Side-chain chemistry in a minibinder against a chalcone isomerase domain-containing protein

A site that mixes greasy side chains with charged ones poses a double problem: a binder must cover the former without stranding the latter away from water or a partner. Here such a site lay on a chalcone isomerase domain-containing protein from Alteromonadaceae, and the binder was a helical minibinder of 94 residues. All structures and binding effects below came from model predictions, and experiments might tell a different story.

Target sequence: MADPVSELKKVGEAKLKVLFWDVYNSTLYSQTGEYQAEAFPQALKINYLRDIDAEDLIEKTKEEWKKLGIEQDTFSQWITMLTEIFPNIKKGDTLLLNVTENQQSEFFFNGKTIGTITDQTFGKSFLRIWLDENCSYPKVRNQLIGLNK

Starting binder sequence: NSLDNYSKEQLKESMIFFMAAMRYFIRKNPDKILREEAIKKLKKFIEKYKQGNYDYLKSQFTKEELKDIKEDERHLMSKETLEELKEEARKLAN

Predicted starting complex, target first:
């Protein structure tokens, strides 16, 4: 299978730095190379700069969805699925989410598929962690969507 | 170091800001590894702050790094939370 982003165009890229620590580099891809909310496919590639346990990825995801106002009953089903998909991260690892034109969410770890979530609401809700106007890191959002180059 | 132009008061206020930001991070961040690193850093910053050694900040950051981190942390915390945590940090020295 071709690399899922080989057919897509880069929209933007950003580094997440928290206090003293570089956490990851991220790149957003779309069909056109322009960001449009809920215009799929969209892919987000994360190149990690630190080790992160799968449990910590899960807890961070919960916290970000809570901040976005997503109800626990809604995301608890998604968390169960992510617990089966998310690996422990080592520095240098890549995690890629591709939300397809049919809004299926394909996860790849270091180029290998590790799971698919077919709930058509999941992918856009996961991408909101980075792309919502009220996300935790608006500088990262702006760089990912092609603003403030 | 580009922070050499900061006054003693600016360095002190920046240390207060970082102590507040680290306390907030420790409370809210689920990442165990980074939380442990933040606890160690906070203890060192408190030690230096109590000694009046505000120049310690120059060994930790460039001016640009300090500016970027302040912008990010002000977004993450409400103004009320930030001011409460800064006031708590000021009390540690007195």
């Amino acid at each position: 299978m071709a690399d899922p982003v080989s057919e897509l165009k880069k929209v933007g890229e950003a580094k997440l730095k928290v206090l003293f620590w570089d956490v990851y580099n991220s790149t957003l891809y779309s069909q056109t190379g322009e960001y449009q909310a809920e215009a799929f496919p969209q892919a987000l590639k994360i190149n990690y700069l630190r080790d992160i346990d799968a449990e910590d990825l899960i807890e961070k995801t919960k916290e970000e969805w809570k901040k976005l106002g997503i109800e626990q009953d809604t995301f608890s089903q998604w968390i169960t699925m992510l617990t089966e998909i998310f690996p422990n991260i080592k520095k240098g690892d890549t995690l890629l989410l591709n939300v397809t034109e049919n809004q299926q969410s394909e996860f790849f770890f270091n180029g290998k598929t590790i799971g698919t979530i077919t709930d058509q609401t999941f992918g856009k809700s996961f991408l909101r962690i980075w792309l919502d106007e009220n996300c935790s890191y608006p500088k990262v959002r702006n760089q990912l969507i092609g603003l403030n180059k | 170091n580009s922070l050499d132009n900061y006054s003693k008061e600016q360095l002190k206020e920046s240390m207060i800001f970082f102590m507040a930001a680290m306390r907030y991070f420790i409370r809210k961040n689920p990442d165990k590894i980074l939380r442990e690193e933040a606890i160690k850093k906070l203890k060192k910053f408190i030690e230096k702050y109590k000694q009046g050694n505000y120049d310690y900040l120059k060994s930790q950051f460039t001016k640009e790094e300090l500016k970027d981190i302040k912008e990010d942390e002000r977004h993450l915390m409400s103004k009320e939370t930030l001011e409460e945590l800064k006031e708590e940090a000021r009390k540690l020295a007195n």

In the starting model, binder helices 1, 2 and 4 gathered around the target's V18, L19, F20 and W21. The loop after helix 1 faced a target helix carrying D56, E59 and K60, while helix 4 also reached target residues C135 to K139. Each mutant was made from the running best, initially this design, and compared with it.

1. D31I, in the loop after helix 1, was predicted to bind far more tightly. The aspartate had sat close to the target's D56, like charge against like, whereas isoleucine rested against both I52 and D56. The substitution probably relieved repulsion and added nonpolar contact at once. This mutant became the running best.

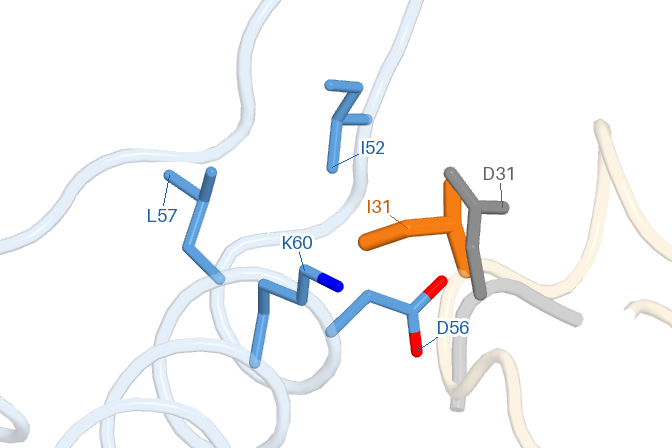
D31I, with the old side chain in gray, the new one in orange, and target residues I52, D56, L57 and K60 in blue. Throughout, dashed lines are the polar contacts of just the one model drawn; the text goes by what most predictions agree on, which may be fewer bonds.

2. With F61V, in a later binder loop, predicted affinity decreased sharply. Phenylalanine had leaned on the target's F20, but the shorter valine found no stable contact. Binder residues F45, E73 and L76 also lost touch with target F20, L19 and Y137, respectively. A new salt bridge from binder E65 to target K17 apparently could not compensate.

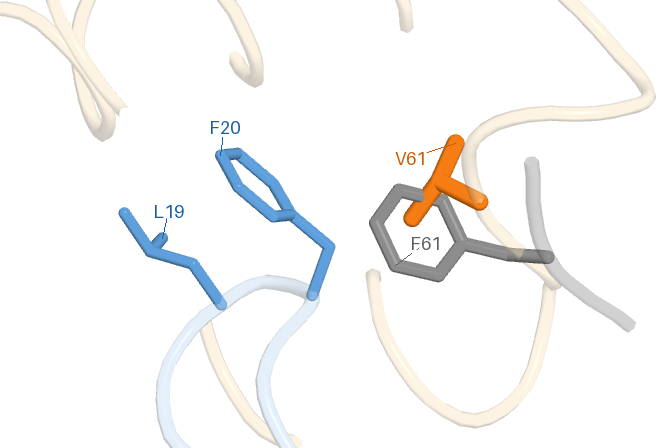
F61V beside target residues L19 and F20.

3. F18L, in helix 1, came out ahead in the prediction. The phenylalanine had touched the target's L19, while leucine made no consistent contact with the target, so the contacts did not explain the gain. The substitution joined D31I in the running best.

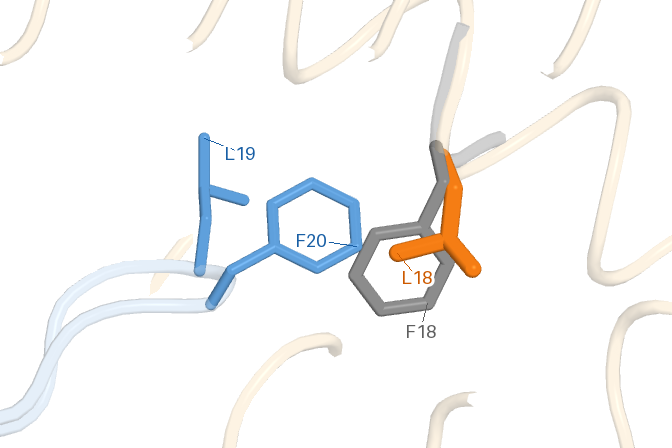
F18L with target residues L19 and F20.

4. D68E, in helix 4, was predicted to diminish binding. Aspartate had formed a salt bridge with the target's K139, which glutamate only grazed, and binder D72 and L76 both came away from target Y137. With the charge unchanged, the extra methylene group seemed to spoil the geometry of the ion pair.

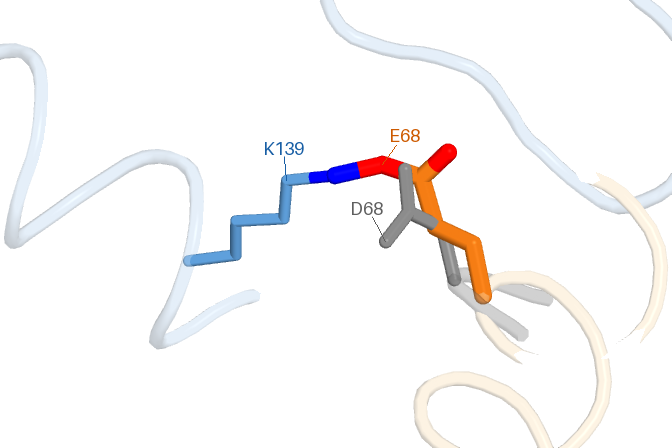
D68E and target residue K139.

5. The helix 2 mutant K41M was predicted to bind much more weakly. Methionine lay against the target's F20 just as lysine had, although binder D72 lost its contact with target Y137. Methionine resembles the hydrocarbon stem of lysine but lacks its amine, so the charged tip may have mattered in a way the contacts did not show.

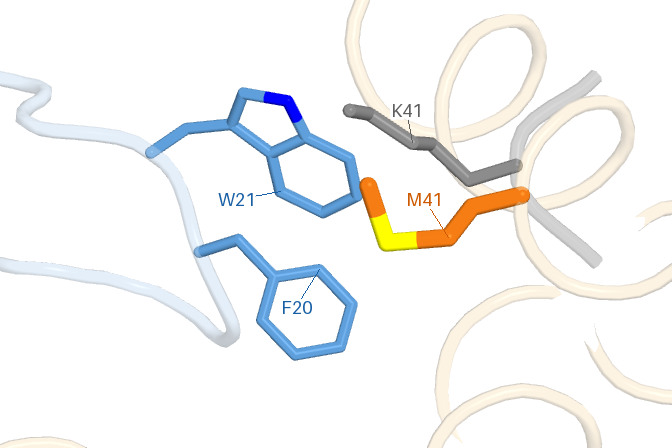
K41M near target residues F20 and W21.

6. A38L, also in helix 2, came out far behind in the prediction. Both alanine and leucine touched the target's W21, but with leucine present, binder F25 no longer did. Binder K32 lost its salt bridge to target E55 and its contact with D56, while binder E73 gained a hydrogen bond to the backbone of target L19. The larger side chain plausibly crowded W21 and disturbed the surrounding fit.

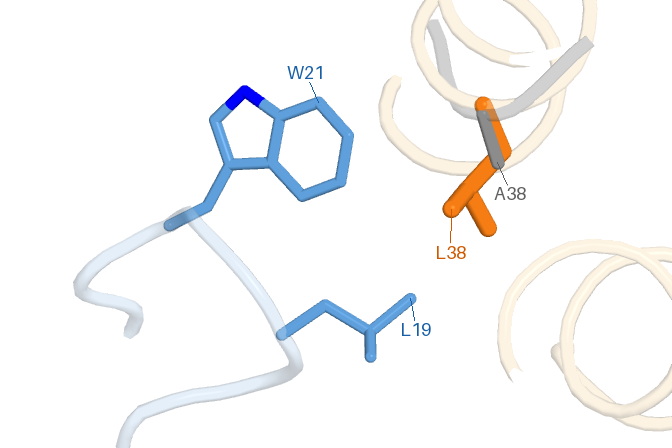
A38L with target residues L19 and W21.

7. Predicted affinity decreased greatly with L76K in helix 4. Leucine had covered the target's S136 and Y137, whereas lysine met only Y137. Binder D72 left Y137, and binder H75 lost both its contact with S136 and its hydrogen bond to the backbone of target C135. A charge at this position appeared to unsettle the helix along that target loop.

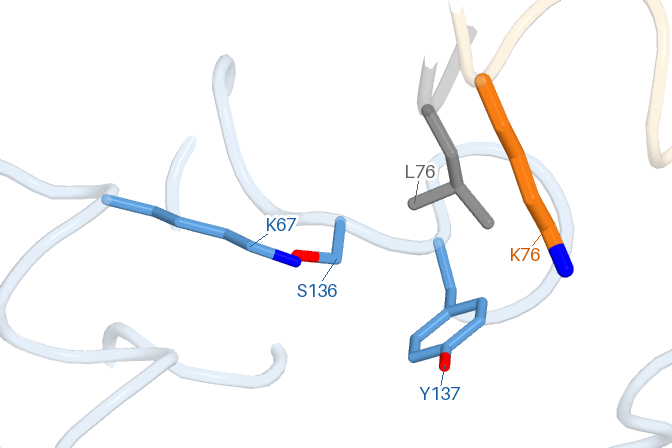
L76K among target residues K67, S136 and Y137.

8. K41I, in helix 2, was predicted to diminish binding severely. Isoleucine kept the lysine's contact with target F20 and added W21. Binder E73 gained a hydrogen bond to the backbone of target L19, but binder D72 parted from target Y137. Extra hydrophobic contact evidently did not replace whatever lysine supplied.

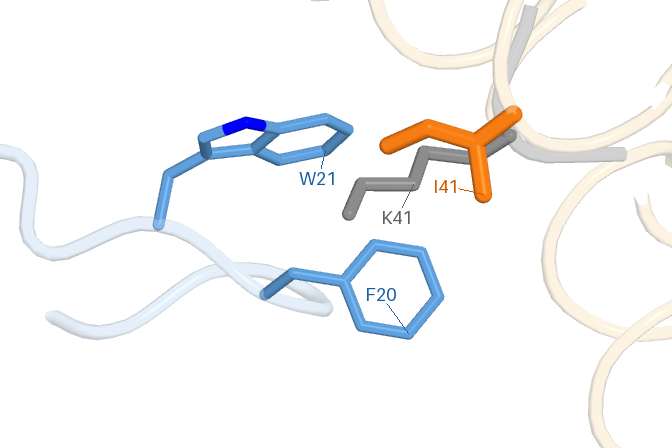
K41I beside target residues F20 and W21.

9. K41A, at the same position, came out far behind in the prediction. Even alanine still touched the target's F20, and binder D72 again lost target Y137. Long, branched and small nonpolar replacements had thus all fared badly, which pointed more to the missing charge than to size, although no salt bridge from K41 to the target was seen.

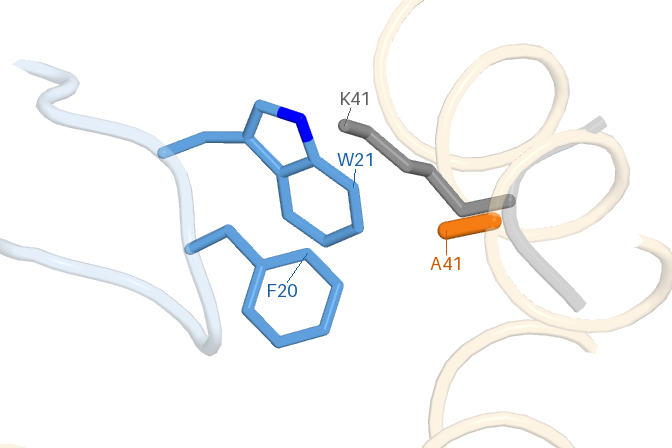
K41A with target residues F20 and W21.

10. P30V, in the loop after helix 1, was predicted to bind more weakly. Proline had rested on the target's E59, K60 and E63, and valine kept only the first two. In helix 4, binder D72 lost target Y137, and binder H75 lost C135 and S136. Proline restricts the backbone and may have held the loop in a shape that helped seat the whole binder.

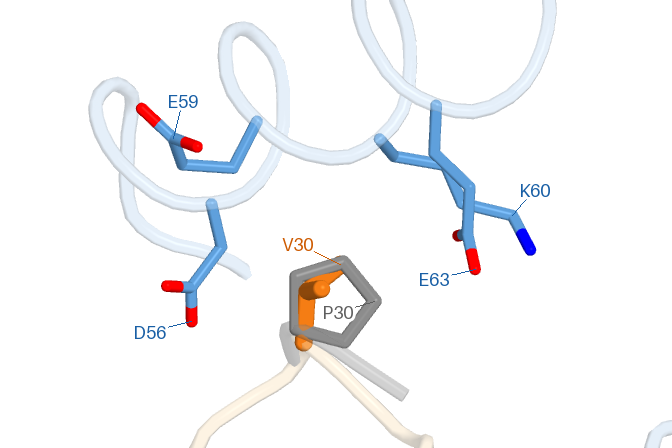
P30V with target residues D56, E59, K60 and E63.

11. D72M, in helix 4, left predicted affinity essentially unchanged. Methionine lay against the target's Y137 as aspartate had, while binder E71 lost a salt bridge to target K139. The contact with Y137 therefore seemed not to require an acid. The running best kept D72 and still carried only D31I and F18L.

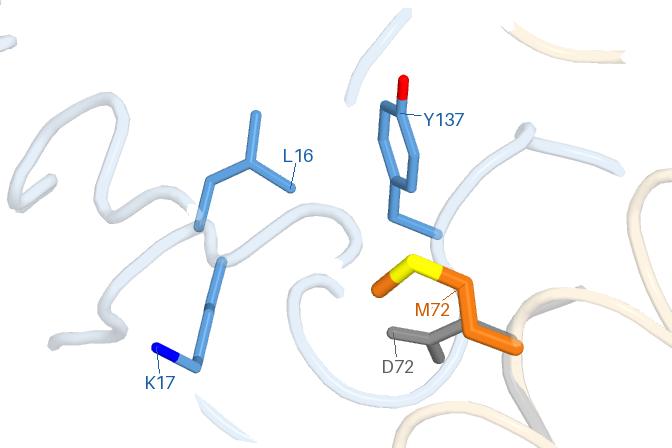
D72M near target residues L16, K17 and Y137.

12. For A38Y, in helix 2, predicted affinity decreased steeply. Alanine had fitted against the target's W21, but the tyrosine mutant could not be placed reliably on the target, so its contacts could not be read. Together with A38L, this suggested that there was room only for a small side chain.

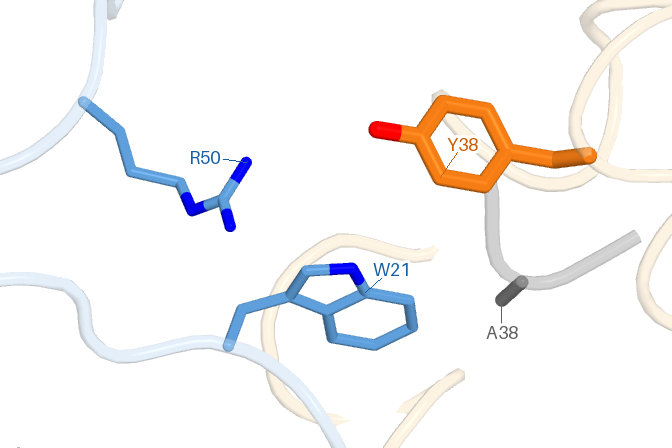
A38Y, overlaid on the earlier design's pose, with target residues W21 and R50.

13. The loop substitution F61V, now made in a binder carrying F18L, was predicted to boost binding. This time valine preserved the phenylalanine's contact with target F20, while target W21 gained binder K41 as a neighbor and lost binder F25. Only F18L distinguished this mutant from mutant 2, so the effect of valine depended on position 18. Perhaps the smaller leucine let the binder settle differently around F20. F61V was carried into the running best.

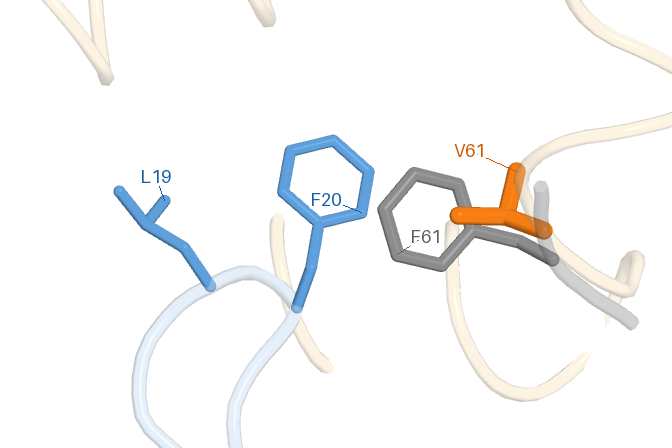
F61V alongside target residues L19 and F20.

14. L76K, repeated in helix 4 with V61 present, came out behind in the prediction. Where leucine had nestled against the target's S136 and Y137, lysine merely brushed V18 and Y137. Binder H75 again lost C135 and S136, and binder D72 traded Y137 for a salt bridge to target K139. Binder F25 and P30 regained target W21 and E63, respectively, but these gains seemingly did not offset the loosening of helix 4.

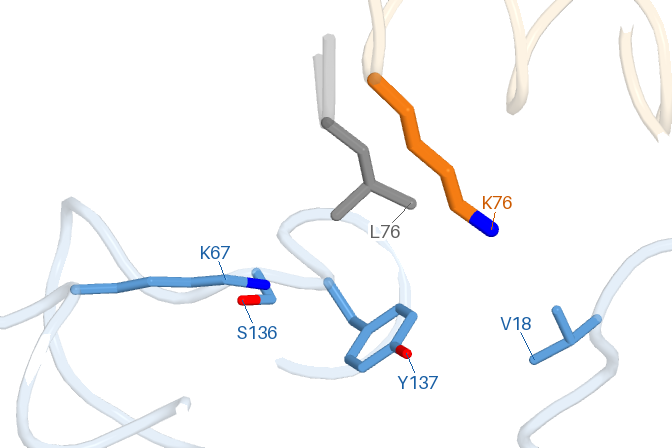
L76K with target residues V18, K67, S136 and Y137.

15. F25W, in helix 1, was predicted to diminish binding. Tryptophan touched the target's V18 and L19, the same partners as phenylalanine, so the contacts offered no clear reason. The larger ring may simply have fitted less well, and F25 was retained.

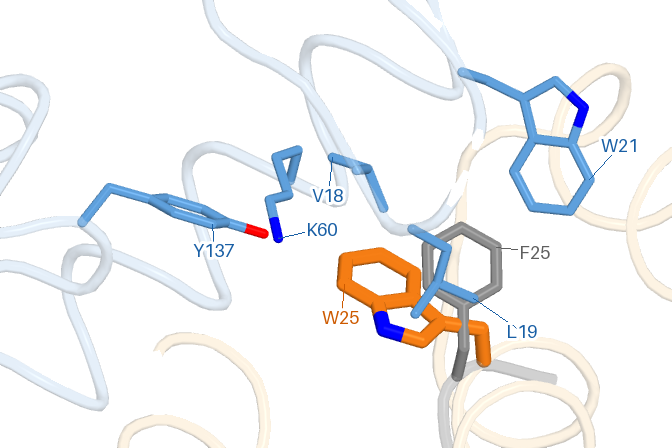
F25W among target residues V18, L19, W21, K60 and Y137.

The best design overall was mutant 13, combining F18L, D31I and F61V. It was predicted to bind far more tightly than the start, and its interface was modelled with confidence.

Final binder sequence: NSLDNYSKEQLKESMIFLMAAMRYFIRKNPIKILREEAIKKLKKFIEKYKQGNYDYLKSQVTKEELKDIKEDERHLMSKETLEELKEEARKLAN

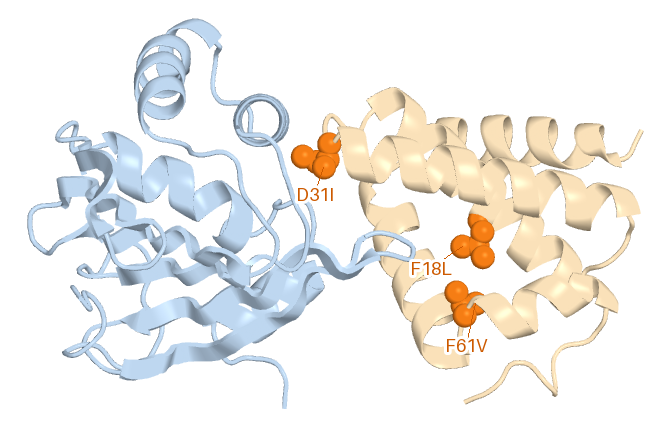
The whole final complex, with the target in pale blue, the binder in pale orange, and side chains that differ from the start as orange spheres.

The predictions favored a closely fitted, largely nonpolar surface around target residues V18 to W21. In the final model, binder L18, M22, K41, F45 and V61 surrounded F20, binder F25, I69 and E73 met L19, and binder L34, E37, A38 and K41 lined W21. The preferred residues were a small alanine at binder position 38, lysine at 41 and phenylalanine at 25. Leucine was favored at 18, and valine at 61 only alongside it.

Around this center, the predictions favored proline at binder position 30 and nonpolar isoleucine at 31, a short acid at 68 to pair with target K139, and leucine at 76 against target S136 and Y137. Position 72 accepted either aspartate or methionine. They argued against an acid facing target D56, bulk at 38 or a larger ring at 25, a nonpolar replacement for K41, a longer acid at 68, and lysine at 76.